The target was a bacterial glutaredoxin, a small protein of the thioredoxin fold.

Target sequence: MNVQERIKQQVNSHKVVLYMKGTPQFPQCGFSANAVNILKACGVTDFFSVNVLEDPEIRQGIKEYAQWPTIPQLYVNGEFIGGSDIMTEMYQKGELQKLLESAKAV

Starting minibinder, 73 residues: MYRAFIRVRNGKEMIEYIKKQIIRNVPVIIKIIGGSPEGDPLNIRLYAYDEDDLLSAYYMIERKMRKLEEEKR

The two are predicted to dock like this:
């Protein structure tokens, strides 16, 4: 299975998927830590995380998959939502909370 | 070490954004290498040892700058 197919399977098999550096318990980048903190603040504690530091093919492939050049990347119901700054903005406006509620992720 | 150039408008506001939202989160170095004394525009060089950190900083700055420009209209 090529990396794009692996990513498609990952983002479609879970309601919330976060591609990040490190793990939710031990984030390895401040942007990844911010994404985790925002998800927790939204009441999402059971999300699927992918540590790109352990999988170079996923690290490069996820940037191509979403046409988004950076980590972290948030997916909800298979749809790319954004990275750290987008999540911050949506959280501040209440939009991320509404999205996650409508997706039954909380 | 990876590096990038970016010319920013709204330099005073953008420097505050960079300090609060980028430098506090990742090890990216900024250097002001030119621009207006009033801070509009500024010429900025970014440096990072991690390419993802550099690209994140670069695109976050561009998105924020675009948002500030839209708010002025």
């Amino acid at each position: 299975m090529n990396v794009q197919e692996r990513i498609k399977q990952q983002v479609n098999s879970h309601k919330v998927v976060l591609y990040m550096k490190g793990t939710p318990q031990f984030p390895q980048c401040g942007f990844s830590a911010n994404a985790v903190n925002i998800l927790k603040a939204c009441g999402v504690t059971d999300f699927f995380s992918v540590n790109v530091l352990e999988d170079p093919e996923i690290r490069q492939g996820i940037k191509e998959y979403a046409q988004w050049p950076t980590i972290p990347q948030l997916y909800v119901n298979g749809e790319f939502i954004g990275g750290s700054d987008i999540m911050t903005e949506m959280y501040q406006k209440g939009e991320l909370q509404k999205l996650l509620e409508s997706a039954k992720a909380v | 070490m990876y590096r990038a150039f970016i010319r920013v408008r709204n330099g005073k506001e953008m420097i505050e954004y960079i300090k609060k939202q980028i430098i506090r989160n990742v090890p990216v170095i900024i250097k002001i290498i030119g621009g207006s004394p009033e801070g509009d525009p500024l010429n900025i060089r970014l440096y990072a040892y991690d390419e993802d950190d550099l690209l994140s900083a670069y695109y976050m700055i561009e998105r924020k700058m675009r948002k500030l420009e839209e708010e002025k209209r």

The site on the target had a largely nonpolar centre (G30, F31, W68, P69, T70), a basic patch (K21, R59, K63) and an acidic patch (D85, E89). Helix 2 of the starting binder met the centre with S56, Y59 and M60, and the acidic patch with R63 and K67. Binder D50, D52 and D53 paired with the basic patch, while a loop carrying N25 and V26 lay against target F31. All structures and changes in binding described here were computed, not measured.

## Design 1: V26L, L55F

Together, V26L and L55F appeared to compromise predicted binding severely. Binder V26 had rested against target F31, and L55, in helix 2, had only grazed target P69 and T70. The variant could not be placed reliably on the target. Both side chains grew, so crowding was plausible, but neither could be singled out.

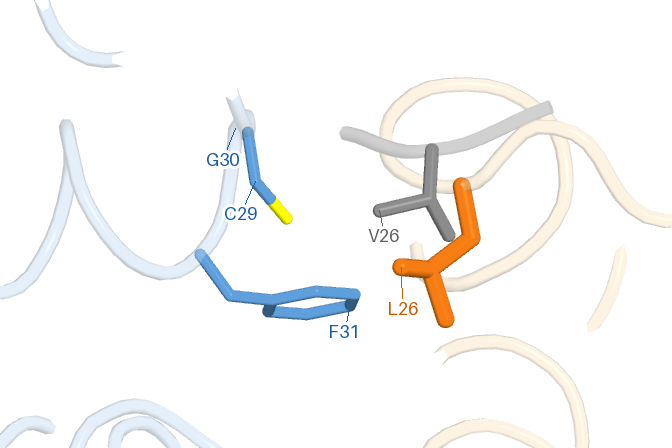
V26L beside target C29, G30 and F31, with the old side chain gray, the new one orange and target residues blue. Here and below, any dashes link polar atoms that lie close in one sampled model; some don't hold up in repeat predictions, and the text doesn't count them.

## Design 2: E70R

The E70R variant was predicted to be a weaker binder than the working design, still the starting sequence. The substitution reversed a charge late in helix 2, but neither residue held a lasting contact with the target, so the contacts left the loss unexplained.

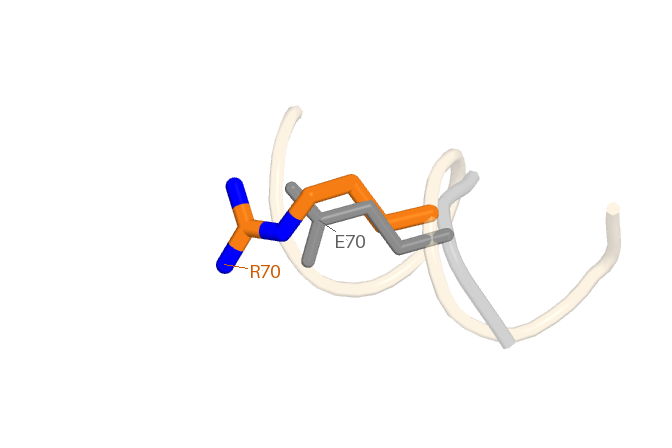
E70R, with no target residue close enough to draw.

## Design 3: I22Y, Y59Q

With I22Y and Y59Q, the modelled grip was looser than before. Loop position 22 lost its faint contact with target F31, and where Y59 had leaned on target P69, glutamine only brushed T70. Binder N25 also lost its packing against target G30 and F31. New contacts, including binder L55 with target P69, evidently did not compensate.

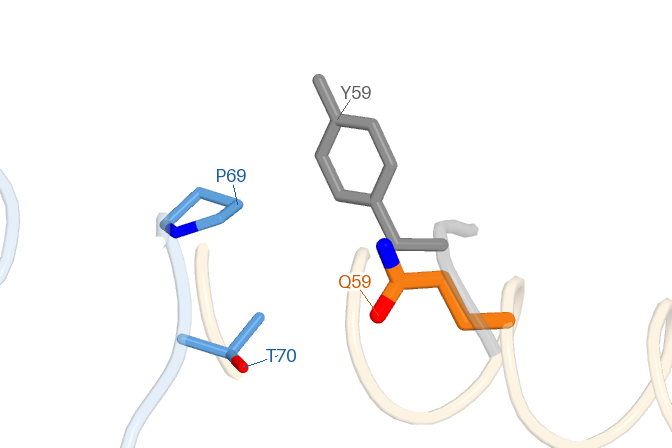
Y59Q with target P69 and T70.

## Design 4: V26L, R63L, K67Q

In the prediction, V26L, R63L and K67Q appeared to weaken binding greatly, and no dependable pose emerged. Binder R63 and K67 had formed salt bridges with target D85 and E89, which neutral replacements could not make. V26L again added bulk beside target F31, so either region could have been responsible.

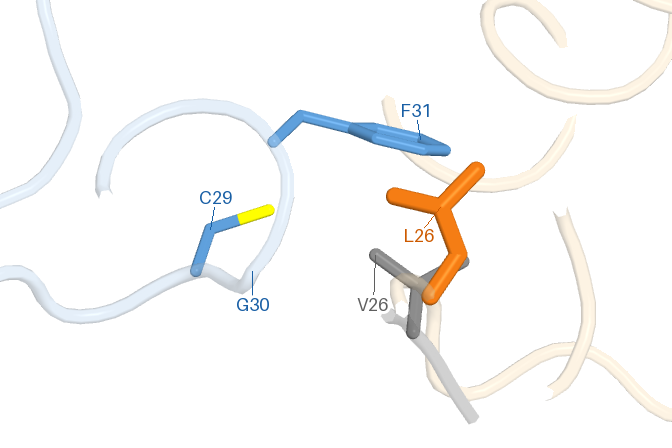
V26L near target C29, G30 and F31, with the variant laid onto the earlier design's pose.

## Design 5: N25E

The N25E variant was computed to be a far weaker binder than the working design, and its placement was uncertain. Binder N25 had nestled against target G30 and F31, with a backbone-to-backbone hydrogen bond to G30. Asparagine adopts turn geometries that glutamate takes less readily, so the substitution may have reshaped the loop.

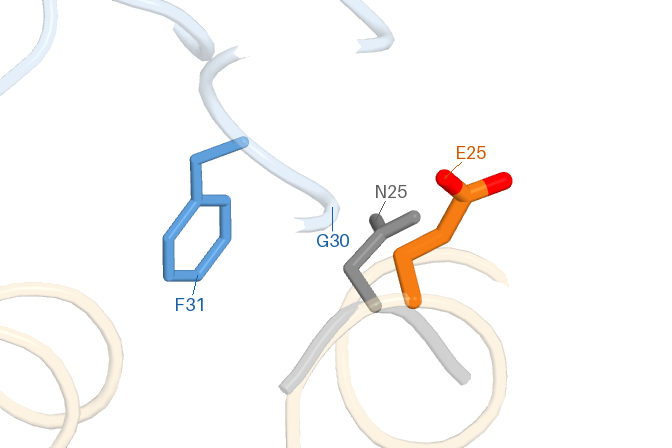
N25E with target G30 and F31.

## Design 6: K31E

With binder K31E, the predicted grip was about as tight as before. This strand 2 position had no persistent target contact with either charge. The salt bridge from binder D53 to target K21 dropped out at no evident cost. The starting sequence remained the working design.

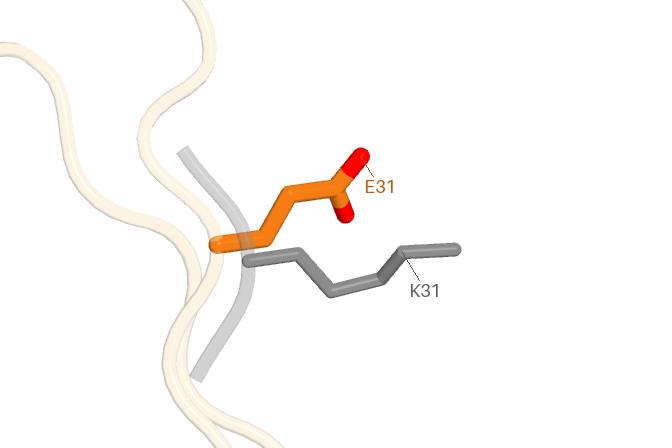
Binder K31E, with no target residue within drawing range.

## Design 7: I23P, P37I, K67R

The combination of I23P, P37I and K67R appeared to boost predicted binding. Loop residue I23 had not engaged the target, whereas proline sat against target G30, F31 and N34, its rigid ring perhaps steadying the loop there. Loop position 37 stayed out of contact. R67 kept the salt bridge to target E89, though close to the like charge of target K93.

Binder Q21 also gained a hydrogen bond to target Q92, and binder V26 and P27 gained packing as N25 lost some. Proline was the likeliest contributor but was not tested alone. All three substitutions were carried forward.

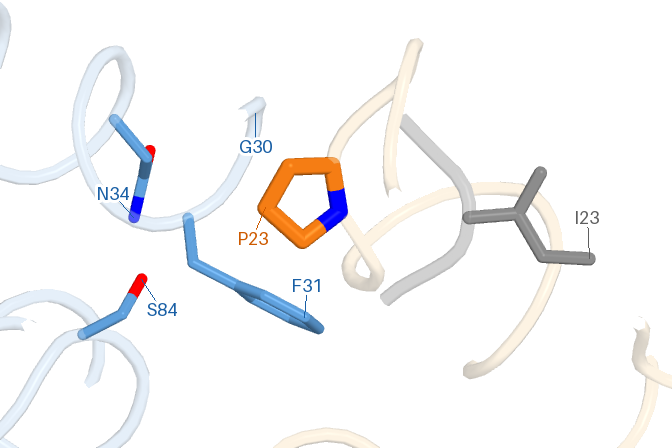
I23P with target G30, F31, N34 and S84, with the old binder laid onto the new pose.

## Design 8: Q21Y, P41E

The Q21Y, P41E variant was modelled as a stronger binder than the working design, and both substitutions were kept. In helix 1, position 21 traded its hydrogen bond to target Q92 for packing against T88 and Q92, a role suited to a broad ring. Position 41, in strand 3, stayed off the interface. Binder Y59 and M60 broadened their contacts, while others lapsed, including the N25 backbone bond. The gain could not be assigned to one substitution.

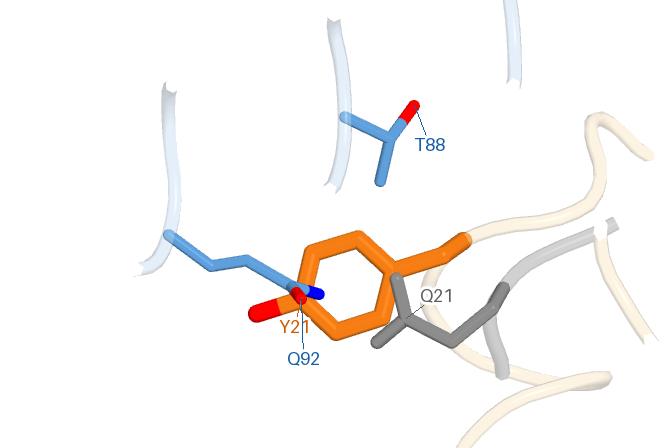
Binder Q21Y with target T88 and Q92.

## Design 9: A4L

The A4L variant's computed grip was tighter than before, and it became the working design. Neither residue at this strand 1 position engaged the target, but binder N25 recovered its backbone bond to target G30. The larger leucine may have acted indirectly, by firming up the binder's own fold.

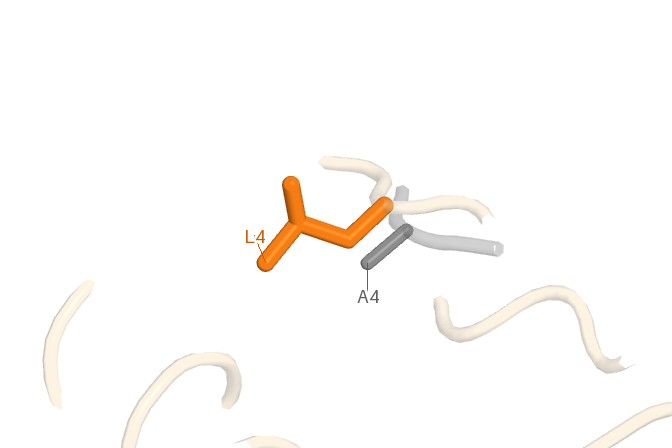
A4L, with no target residue near enough to show.

## Design 10: N25E, R45Y

N25E with R45Y appeared to compromise predicted binding. E25 only skimmed target G30, without the backbone bond that asparagine had made, while position 45, in strand 3, stayed clear of the target. Given its earlier effect alone, N25E was the more probable cause.

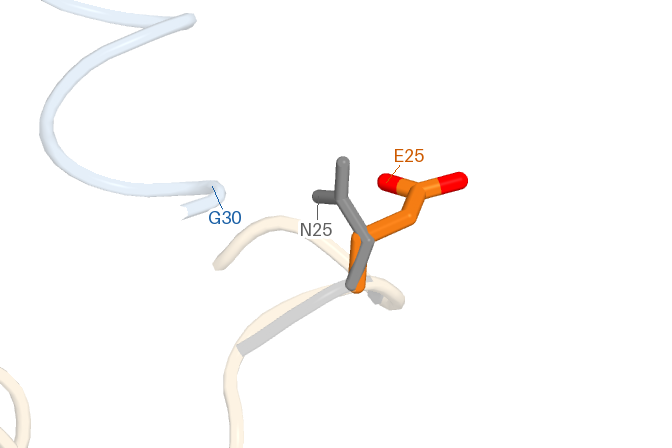
N25E with target G30.

## Design 11: E70R

The E70R variant was predicted to bind much like the working design and was not kept. E70 had lacked a regular partner, and arginine came near the like charge of target K93. The contacts did not explain why a substitution that had hurt the starting sequence was neutral here.

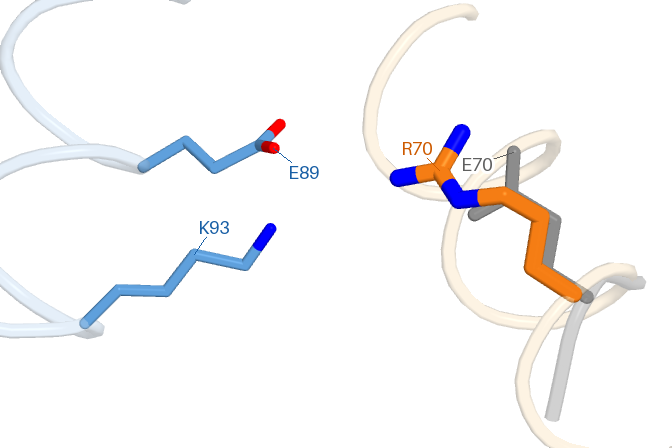
E70R with target E89 and K93.

## Design 12: D53V, R67H

With D53V and R67H, the modelled grip was far looser than before. D53 had formed a salt bridge with target K21; valine made only glancing contact with K21, C29 and F31. Binder R67, which by now lay against target E89 and hydrogen-bonded to Q92, became a shorter histidine that scarcely reached E89 and K93. Binder S56 also lost a hydrogen bond to the backbone of target I71. Helix 2 seemed to have loosened at both ends, despite a regained bridge from binder D50 to target K21.

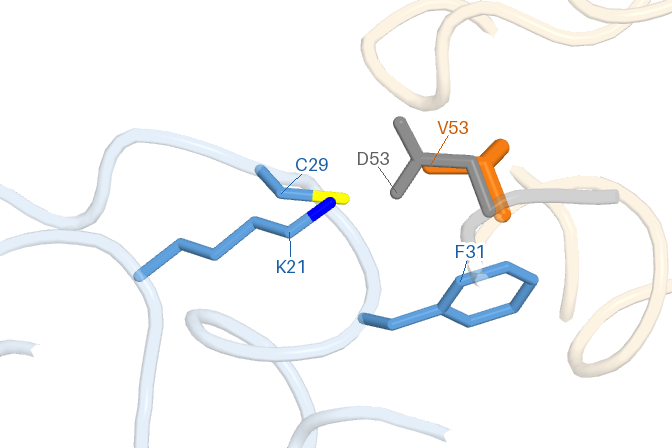
D53V with target K21, C29 and F31.

## Design 13: N25E, P27K, E70R

As computed, N25E, P27K and E70R appeared to reduce binding. E25 again lacked the backbone bond to target G30, loop position 27 shifted its faint contact from target C29 to Q28, and R70 approached target K93. Binder D50 gained a bridge to target K21. Since E70R alone had been neutral in this background, suspicion fell on the loop substitutions.

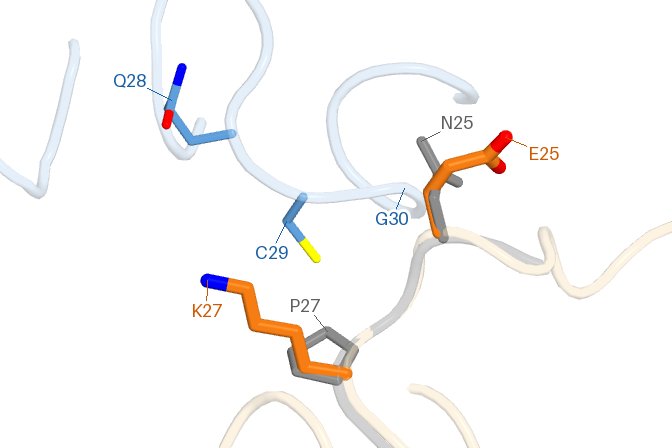
N25E and P27K with target Q28, C29 and G30.

## Design 14: I33L

The I33L variant was essentially no different from the working design in predicted binding, and was not adopted. It exchanged similar hydrophobic side chains in strand 2, neither in sustained contact with the target.

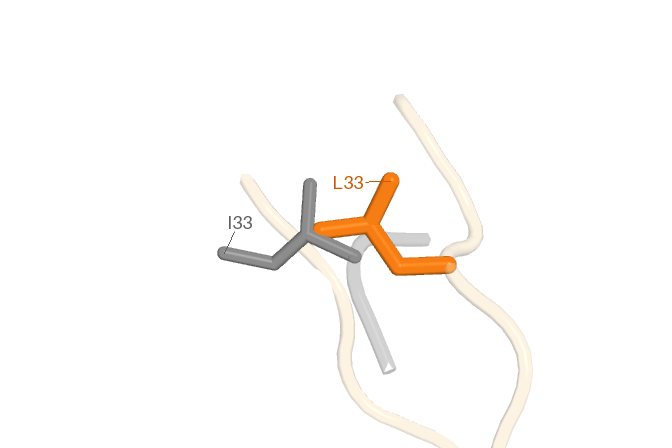
I33L, with no target residue close enough to appear.

## Design 15: A57L

The A57L variant's predicted grip was much looser than before. Both residues at this helix 2 position only grazed target F31, but binder I22 lost its packing against that ring. Leucine's extra bulk may have pushed the binder's loop out of place.

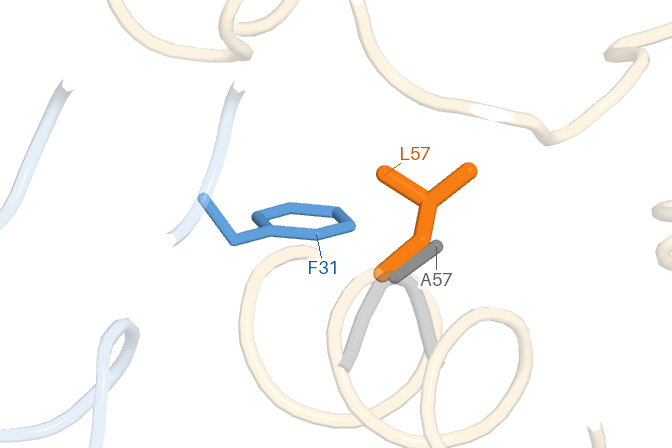
A57L with target F31.

## Design 16: D53W, R63F

D53W with R63F appeared to damage modelled binding badly, leaving no trustworthy pose. D53 had paired with target K21, and R63 had lain along target D85, I86 and E89, bridging both acids. Aromatic rings could replace neither charge, a likely reason for the loss, although the two effects were not separated.

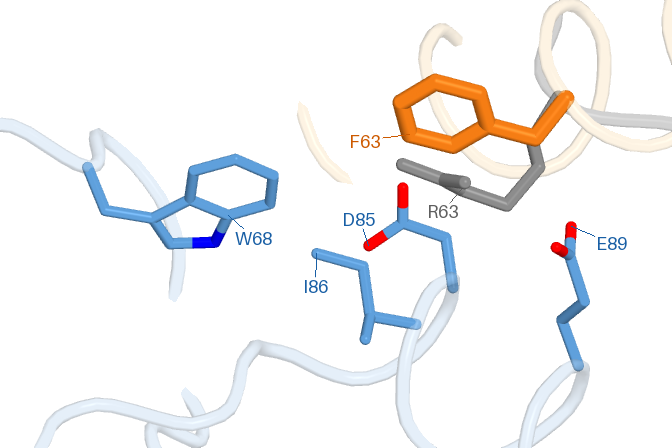
R63F near target W68, D85, I86 and E89, with the variant laid onto the earlier design's pose.

## Design 17: I22W, S56W

The I22W, S56W variant was expected to be a far weaker binder than the working design, and its position on the target was unresolved. Both original residues had pressed against target F31, and S56 had also hydrogen-bonded to the backbone of target I71. There was probably too little room for one or both tryptophans.

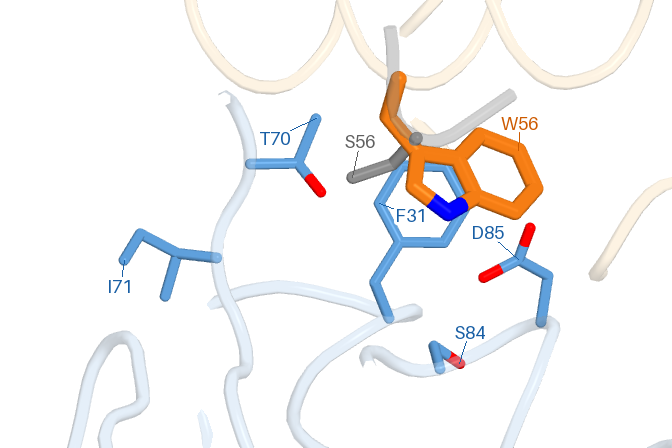
S56W with target F31, T70, I71, S84 and D85.

## Design 18: P23K, S56H

With P23K and S56H, the computed grip was far looser than before, and no reliable complex was obtained. Flexible, charged lysine replaced the proline seated on target G30, F31 and N34, while histidine put a ring where serine had fitted beside target F31 and I71. Either could have disrupted the fit.

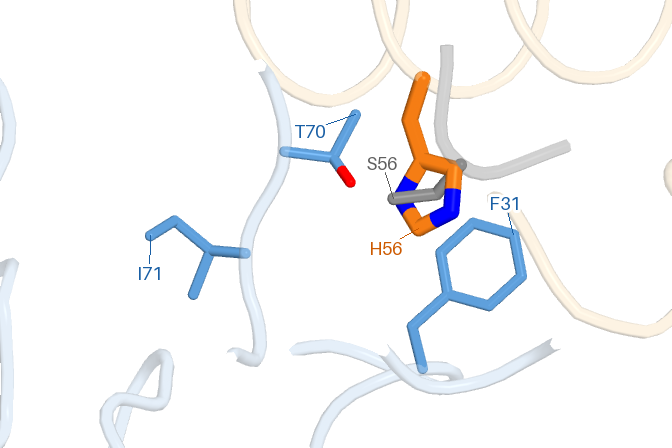
S56H with target F31, T70 and I71.

## Final design

The best overall was design 9, carrying A4L, Q21Y, I23P, P37I, P41E and K67R. It was predicted to bind far better than the start, with a confidently modelled interface.

Final sequence: MYRLFIRVRNGKEMIEYIKKYIPRNVPVIIKIIGGSIEGDELNIRLYAYDEDDLLSAYYMIERKMRRLEEEKR

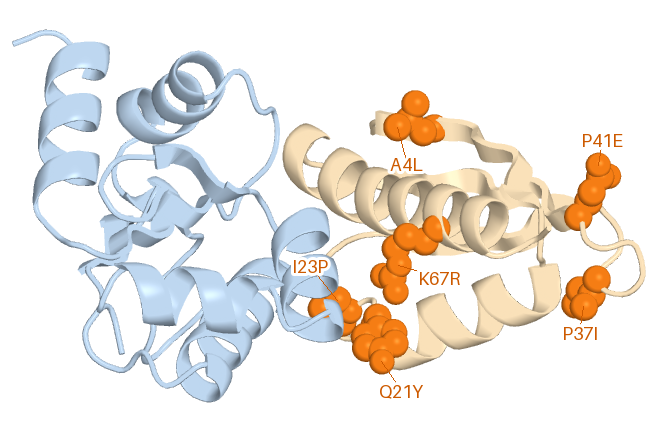
The final complex, with the target pale blue, the binder pale orange and side chains that differ from the start as orange spheres.

## What the predictions favored

The predictions favored a compact, nonpolar binder loop around target G30 and F31, made of I22, P23 and V26, with asparagine at 25 bonding through its backbone. On helix 2, they favored small residues at 56 and 57 near target F31, and larger ones nearby: L55 and Y59 against target P69, and M60 against target S84, D85 and T88. Binder Y21 extended the interface to target Q92. Complementary charges flanked this centre, with acidic D50, D52 and D53 facing the target's basic patch, and long, basic R63 and R67 facing its acidic patch.

The clearest substitutions to avoid were N25E and A57L, each predicted to be very costly alone. Adding bulk at binder 22, 26 or 56, replacing Y59 with glutamine, or removing charge at 53, 63 or 67 also went with weaker predicted binding, though these were tried only in combinations.